# Mutating a minibinder against a Magnetobacterium CBS-domain protein

The target is a CBS-domain-containing protein from Magnetobacterium.

Target sequence: MIGDKKVQEMMVDIFEMPHIPYWFTIKQALRLLRKSYPDVKSYPYSMMILVFDEKYHLLGSVSIQEILRGLEPEILSPAMLVGAFKDDCQLPATSWEALFDIKGKEVLQHPVSEIMTPIDTFVNHDDPVTKAAYMMFCHNIPILPVLEGKKKLLGIIRMADIFHCIAAAI

Starting binder: MSQLERLLKEVENNEVDEESEEYKERMIRLIRKAMKGELTKEDREEIEELKEKSVKIYKKDGSPGGMAMYTAADLLLDILDEQD

Predicted starting complex, target first:
Amino acid sequence: MIGDKKVQEMMVDIFEMPHIPYWFTIKQALRLLRKSYPDVKSYPYSMMILVFDEKYHLLGSVSIQEILRGLEPEILSPAMLVGAFKDDCQLPATSWEALFDIKGKEVLQHPVSEIMTPIDTFVNHDDPVTKAAYMMFCHNIPILPVLEGKKKLLGIIRMADIFHCIAAAI
Amino acid sequence: MSQLERLLKEVENNEVDEESEEYKERMIRLIRKAMKGELTKEDREEIEELKEKSVKIYKKDGSPGGMAMYTAADLLLDILDEQD
């Protein structure tokens, strides 16, 4: 039964996930994500990098979405997309074919802290997996950091792992 | 400040337990070697050893020095890979 499982039984160990300081560049994050997840068809929405401060507290995460948005900040920033939605998503001053033409772009040198999604909620390693699932829906996030005690990050539990567990029981 | 200088400071400023200080000092020496442009393929095995040790250091008590060493080791390996 999924209800009998604890988060620690299903989590991904922190050292099985890529992680970087907040001052790493977008270029470094893109290369790391590609290197860490070479079979992209198996993990398209679970591909992420954890971002830490200089004392190695978790600050947030960078996934495919954050990277792609960060490559076109003048078009894909949240503020620009609010305006685009009001204009029936018309592409403002460029062609569709010019999107993501990133060769030589200075934006690749920007720090990942400018594009990361902050993470400020977690579960404990001995919490039920079903609590983690509920928290993911409550906060509209596909992953949760897993702690031991108040401060020791052990790993990440992902919605895909929970789905896999349920699917395997059928 | 260069990325290697930032990593050096992060390794220096994040504590490990006393029995792990030898590994921290070896990591610091390797970062300084890279800062001088002297990192070579012969250093790869020691960097990988220290990366594995850093996992054990962190898992023992959650010491942020273990994470700093792990991150530094990864960057040094990336530097070696770029030389190829």
């Amino acid at each position: 039964m999924i209800g009998d499982k604890k988060v620690q039984e299903m989590m991904v160990d922190i050292f099985e996930m890529p992680h970087i300081p907040y001052w790493f560049t977008i270029k470094q994050a893109l290369r790391l994500l590609r290197k860490s997840y070479p079979d992209v068809k198996s993990y398209p929405y679970s591909m992420m990098i954890l971002v830490f401060d200089e004392k190695y507290h978790l600050l947030g995460s960078v996934s495919i979405q954050e990277i792609l948005r960060g490559l076109e900040p003048e078009i894909l920033s949240p503020a620009m997309l609010v305006g685009a939605f009001k204009d029936d998503c018309q592409l403002p001053a460029t062609s569709w074919e010019a999107l993501f033409d990133i060769k030589g772009k200075e934006v690749l040198q920007h720090p990942v802290s400018e594009i990361m999604t902050p993470i400020d909620t977690f579960v404990n390693h001995d919490d039920p997996v079903t609590k983690a699932a509920y928290m993911m829906f409550c906060h509209n996030i596909p992953i949760l950091p897993v702690l031991e005690g108040k401060k020791k990050l052990l790993g990440i539990i992902r919605m895909a792992d929970i789905f896999h567990c349920i699917a395997a029981a059928i | 400040m260069s990325q290697l200088e930032r990593l050096l400071k992060e390794v220096e400023n994040n504590e490990v337990d006393e029995e792990s200080e030898e590994y921290k000092e070896r990591m610091i020496r390797l970062i300084r070697k890279a800062m001088k442009g002297e990192l070579t393929k012969e250093d790869r095995e020691e960097i990988e050893e220290l990366k594995e040790k850093s996992v054990k250091i962190y898992k023992k008590d959650g010491s942020p020095g273990g994470m700093a060493m792990y991150t530094a080791a990864d960057l040094l390996l990336d530097i070696l890979d770029e030389q190829d």

All structures and effects on binding described here are computed predictions, and none has been tested by experiment.

## 1. What do p.Asn14His and p.Glu82Tyr do to the starting binder?

Result: The pair is predicted to be deleterious, so the starting design remains the incumbent. In a binder loop, His14 loses asparagine's hydrogen bond to the target's Glu54 backbone. On helix 4, Tyr82 rests against target Arg31 and hydrogen-bonds to Arg34, but gives up glutamate's salt bridge to Arg31.

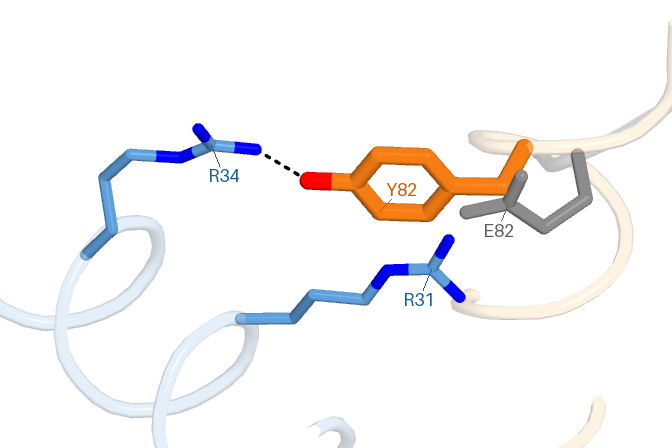
The p.Glu82Tyr mutation, with the old side chain gray, the new one orange, and target Arg31 and Arg34 blue. Dashes in these pictures mark polar contacts in a single prediction; only those that persist from model to model count as bonds in the text.

## 2. How do p.Lys59Tyr and p.Asp61Ser fare?

Result: They are expected to reduce affinity. Tyr59, on helix 3, still contacts target Phe15 and Lys152, but a hydrogen bond and packing replace lysine's salt bridge to target Asp13, so the missing charge may matter. Loop residue 61 goes from grazing Lys152 to having no lasting contact.

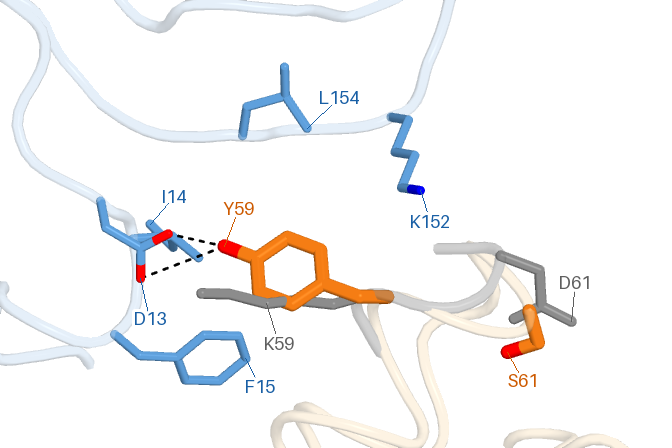
Mutations p.Lys59Tyr and p.Asp61Ser beside target Asp13, Phe15 and Lys152.

## 3. What follows from p.Tyr58Val and p.Ala68Phe?

Result: This candidate is predicted to be deleterious. On helix 3, Val58 touches target Phe15 and Tyr56 but lacks tyrosine's hydrogen bond to the Leu153 backbone. On helix 4, the bulkier Phe68 meets target Phe52 and Glu54 instead of Tyr56. Binder Glu10 also loses its hydrogen bonds to target Trp23 and Tyr56.

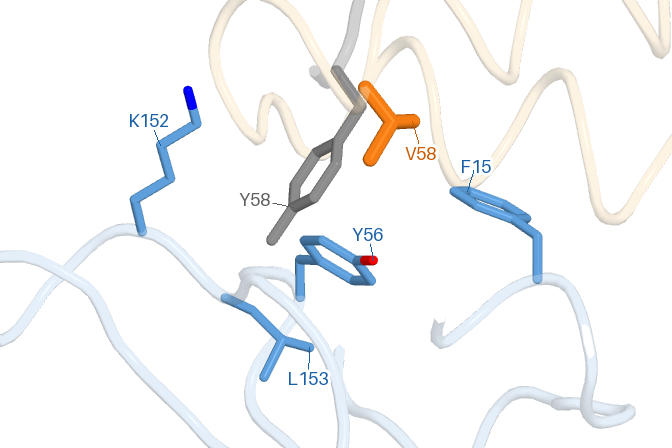
The p.Tyr58Val site with target Phe15, Tyr56 and Leu153.

## 4. What happens with p.Gln3Met and p.Tyr58Met?

Result: Together they are expected to reduce affinity sharply. Met3, on helix 1, adds packing against target Phe24 but forfeits glutamine's hydrogen bond to Gln28. Met58 likewise drops the bond to target Leu153, and binder Glu10 separates from target Tyr56. Greasy contact seems a poor replacement for these polar links.

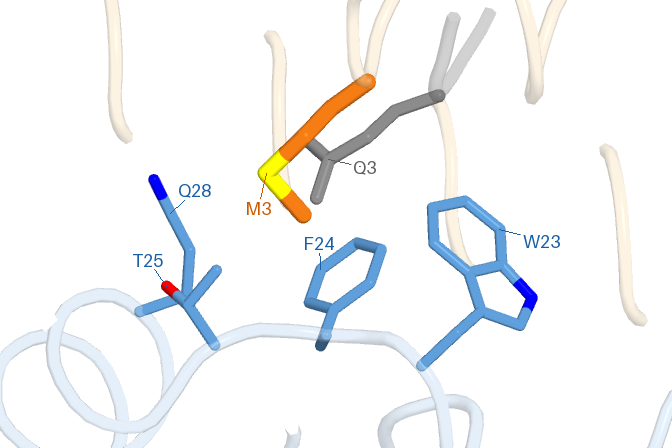
The p.Gln3Met site with target Trp23, Phe24 and Gln28.

## 5. What is the effect of p.Ala68Ile and p.Glu82Asp?

Result: The combination is predicted to be strongly deleterious. Ile68 leaves target Tyr56 for Glu54, and binder Glu10 again loses its hydrogen bonds. Asp82 preserves the salt bridge to target Arg31, which makes branched bulk at 68 a suspect, though neither mutation is tested alone.

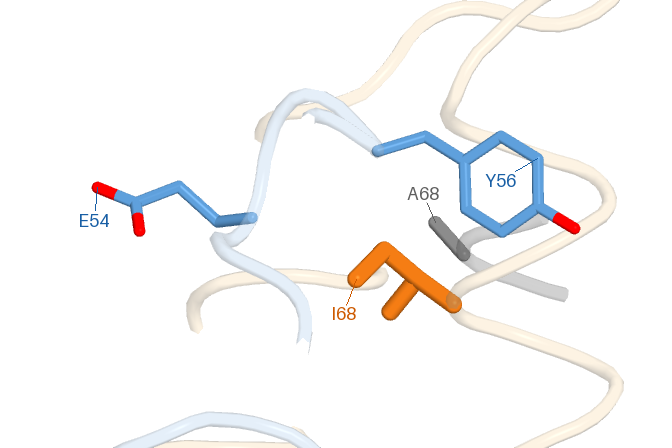
Mutation p.Ala68Ile near target Glu54 and Tyr56.

## 6. Where do p.Met67Leu and p.Tyr70His lead?

Result: They are expected to enhance affinity, and both enter the incumbent. On helix 4, Leu67 stays among target Phe15, Phe52 and Tyr56, exchanging contact with His19 for Ile14. His70 keeps tyrosine's packing against target Phe15 and His19 and adds a hydrogen bond to the latter. The gain could come from hydrophobic fit, the new bond, or both.

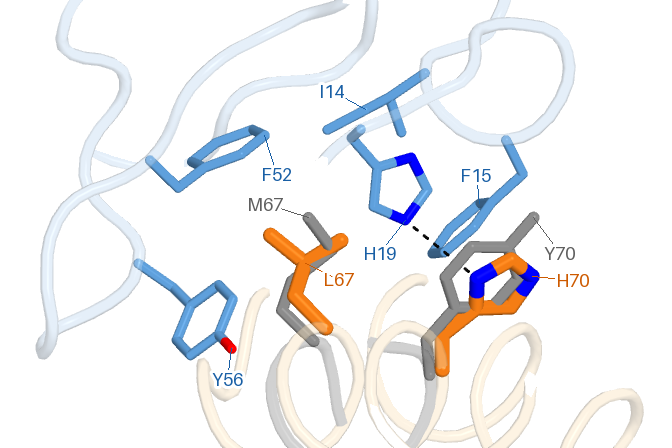
Mutations p.Met67Leu and p.Tyr70His among target Ile14, Phe15, His19, Phe52 and Tyr56.

## 7. What does p.Asp74Tyr change?

Result: It is predicted to be deleterious. Asp74, on helix 4, has no stable target partner, whereas tyrosine reaches target Pro18 and Leu32. Elsewhere, however, binder Glu10 loses its hydrogen bonds to target Trp23 and Tyr56, which may outweigh the added packing.

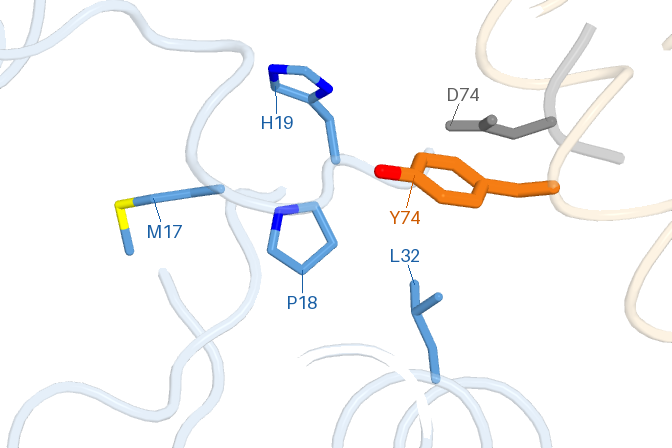
The p.Asp74Tyr site with target Pro18 and Leu32.

## 8. How does the binder respond to p.Thr71Pro?

Result: The mutation is expected to reduce affinity. Pro71 keeps threonine's contact with target Pro21 and adds Tyr56, but binder His70 stops hydrogen-bonding to target His19. Proline lacks a backbone amide hydrogen and may strain helix 4.

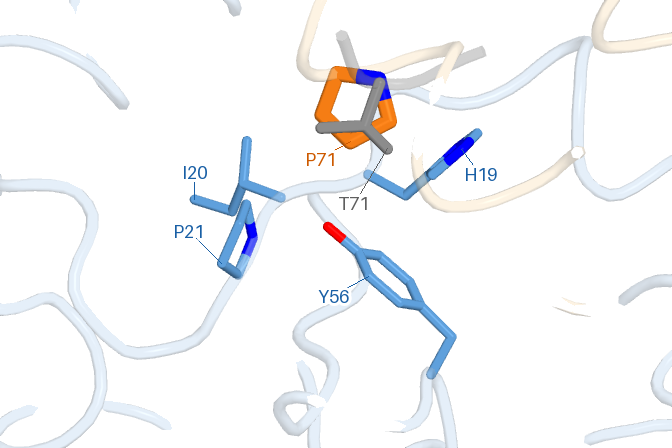
Mutation p.Thr71Pro beside target His19, Pro21 and Tyr56.

## 9. What comes of p.Leu7Met and p.Asn13Glu?

Result: The pair is predicted to be beneficial, and both helix 1 mutations carry forward. Leu7 only brushes target Trp23, while the longer, flexible methionine settles against it. That is a plausible source of the gain. Neither residue at binder position 13 holds a target contact, though an indirect contribution remains possible.

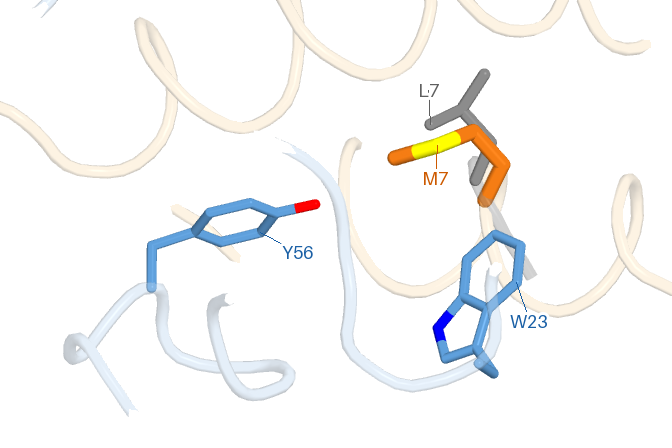
The p.Leu7Met site with target Trp23 and Tyr56.

## 10. How does p.Glu10Arg fare?

Result: It is expected to reduce affinity greatly. Glu10, on helix 1, lies against target Trp23 and Tyr56 and hydrogen-bonds to both. Arginine gains a salt bridge to target Glu54 but abandons those aromatics, probably because its side chain cannot accept their hydrogen bonds. Binder Asn14 and Lys59 also lose contacts.

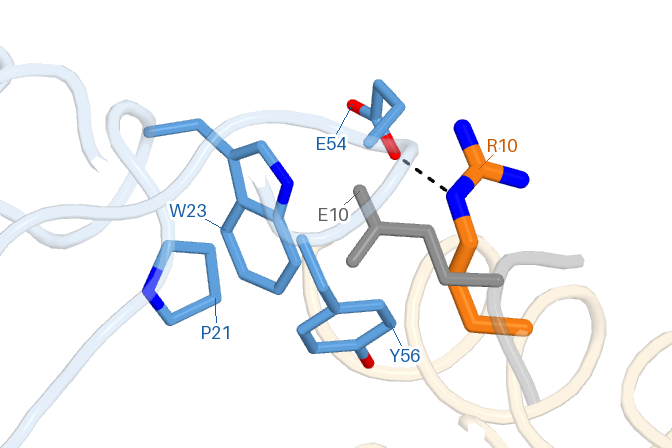
Mutation p.Glu10Arg among target Trp23, Glu54 and Tyr56.

## 11. What happens with p.Leu67Tyr and p.Asp74Asn?

Result: This candidate is predicted to be deleterious. Tyr67 retains target Phe52 and Tyr56 but loses Ile14, Phe15 and His19, suggesting that the ring fits less well than leucine. Asn74 gains a hydrogen bond to the target's His19 backbone, while binder Glu10 loses its own to target Trp23 and Tyr56.

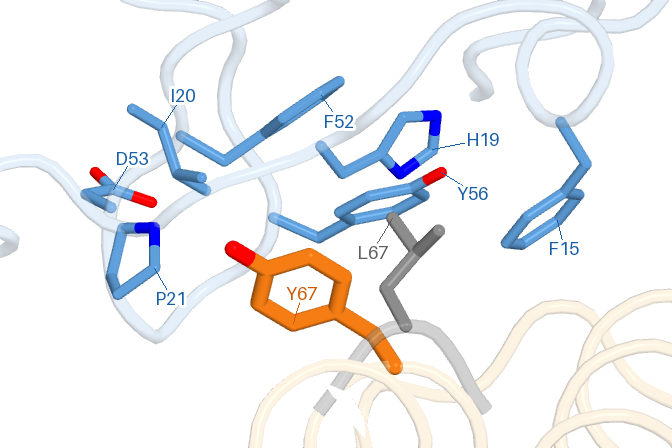
The p.Leu67Tyr site with target Phe15, His19, Phe52 and Tyr56.

## 12. What do p.Lys59Phe and p.Glu82Ile do?

Result: They are expected to reduce affinity. Phe59 lies against target Asp13 and Phe15, and Ile82 against target Arg31, but neither can form the former salt bridge. The hydrogen bond from the binder's backbone to target Lys152 also disappears. These charged target residues appear to prefer oppositely charged partners.

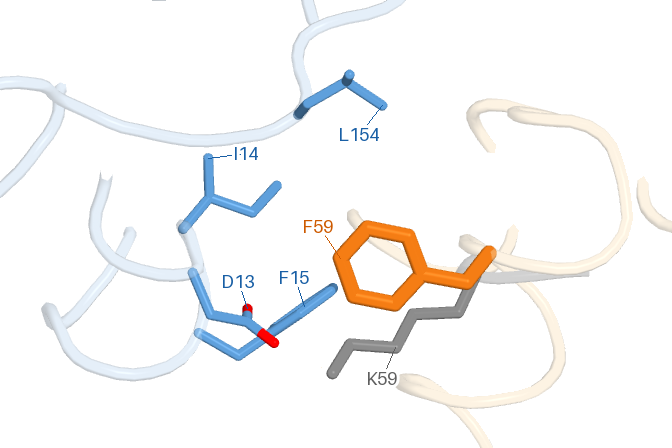
Mutation p.Lys59Phe near target Asp13 and Phe15.

## 13. Where do p.Ala68Gly and p.Glu82Asp lead?

Result: The pair is predicted to be highly deleterious. Without alanine's methyl group, Gly68 scarcely reaches target Tyr56 and may loosen the helix. Asp82 still pairs with target Arg31, yet it also appears in candidate 5, so the shorter acid could share responsibility for both large setbacks.

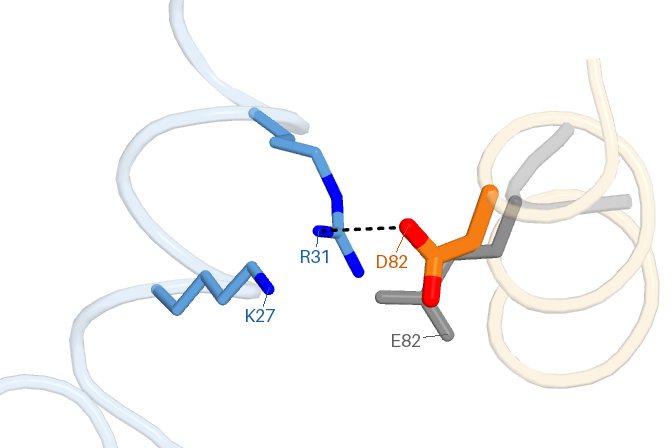
The p.Glu82Asp site with target Lys27 and Arg31.

## 14. What follows from p.Arg6Ile and p.Leu67Gln?

Result: These mutations are expected to reduce affinity. On helix 1, Ile6 contacts target Trp23 as arginine does. Gln67 brings a polar amide into a largely hydrophobic patch and loses target Phe15 and Phe52, a plausible cost. Binder Glu10 also comes away from target Trp23.

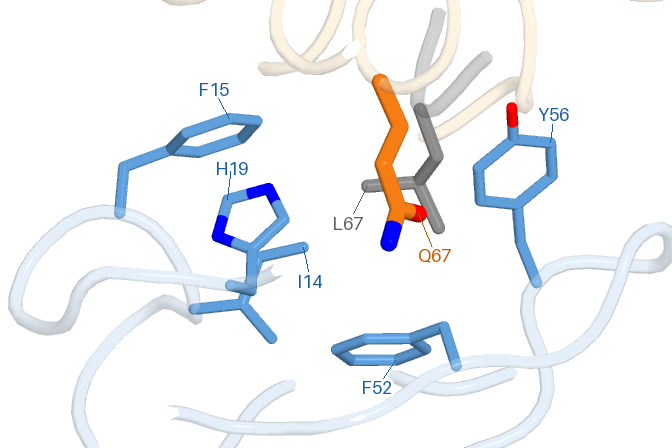
Mutation p.Leu67Gln among target Ile14, Phe15, His19, Phe52 and Tyr56.

## 15. What is the effect of p.Thr71Ser?

Result: It is predicted to be beneficial and joins the incumbent. Ser71 stays against target Pro21 and gains a hydrogen bond to the His19 backbone, perhaps because removing the methyl group frees the hydroxyl to turn. The gain comes even though binder Leu67 loses target Ile14 and binder His70 loses its bond to His19.

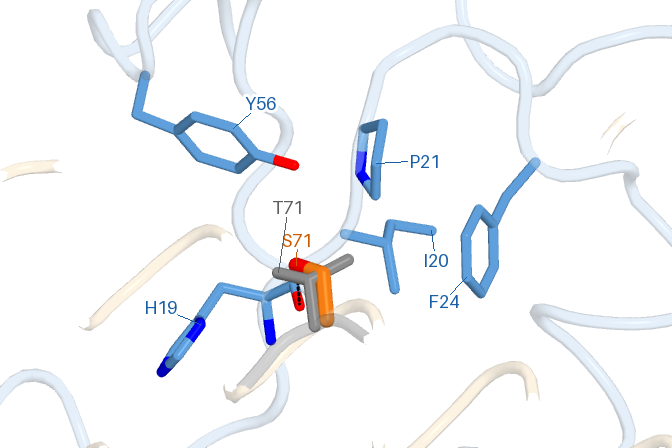
The p.Thr71Ser site with target His19 and Pro21.

## 16. What comes of p.Glu10Arg and p.Asn14Glu?

Result: They are expected to reduce affinity substantially, leaving the incumbent in place. Arg10 again loses target Trp23 and Tyr56, this time without a salt bridge to Glu54. Binder Glu14 gives up asparagine's packing against Tyr56 and its hydrogen bond to the backbone of Glu54, whose negative charge may repel it.

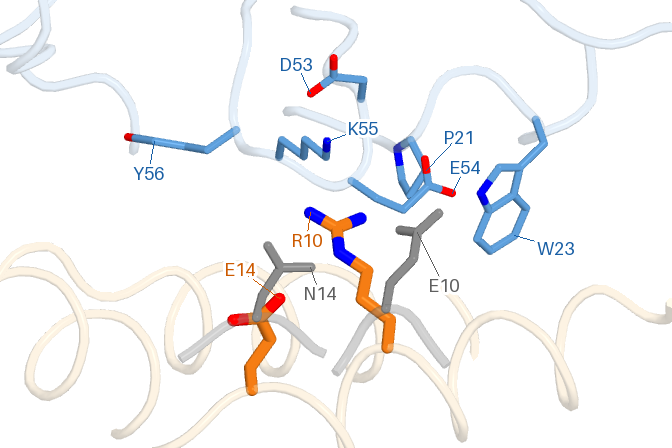
Mutations p.Glu10Arg and p.Asn14Glu beside target Trp23, Glu54 and Tyr56.

## What does this target want from a binder?

The best design carries p.Leu7Met, p.Asn13Glu, p.Met67Leu, p.Tyr70His and p.Thr71Ser. Its interface is confidently modeled, and it is predicted to bind far better than the start.

Final binder: MSQLERMLKEVEENEVDEESEEYKERMIRLIRKAMKGELTKEDREEIEELKEKSVKIYKKDGSPGGLAMHSAADLLLDILDEQD

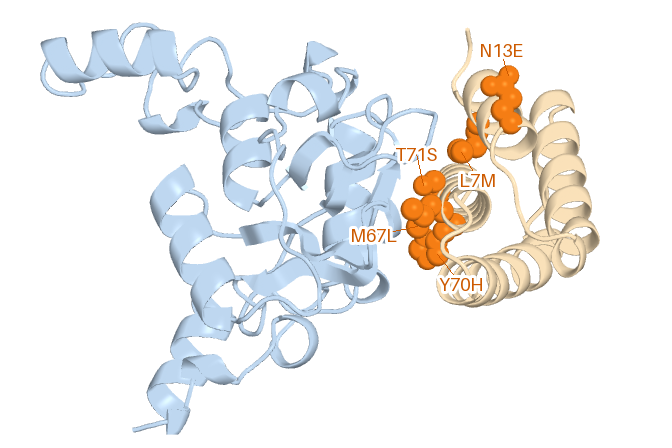
The final complex, with the target pale blue, the binder pale orange and the mutated side chains as orange spheres.

Around helix 1, the predictions favor a hydrogen-bond acceptor, Glu10, facing target Trp23 and Tyr56. Binder Gln3, Arg6 and Met7 gather around Trp23, while Asn14 holds the target's Glu54 backbone. Many rejected candidates disturb Glu10 even when their mutations lie elsewhere.

At the target's Phe15, Phe52 and Tyr56 patch, the models favor aliphatic Leu67, small Ala68 and Tyr58, which both packs and hydrogen-bonds. Nearby, the binder's His70 ring and small Ser71 hydroxyl engage target His19. Complementary charges complete the interface: binder Lys59 pairs with target Asp13, and binder Asp78, Asp81 and Glu82 meet the target's basic stretch of Lys27, Arg31 and Lys35.

The predictions argue most directly against arginine at binder position 10, proline at 71 and tyrosine at 74. Paired mutations also caution against resizing Ala68, placing tyrosine or glutamine at 67, shortening Glu82, and trading salt bridges or hydrogen bonds for hydrophobic contact.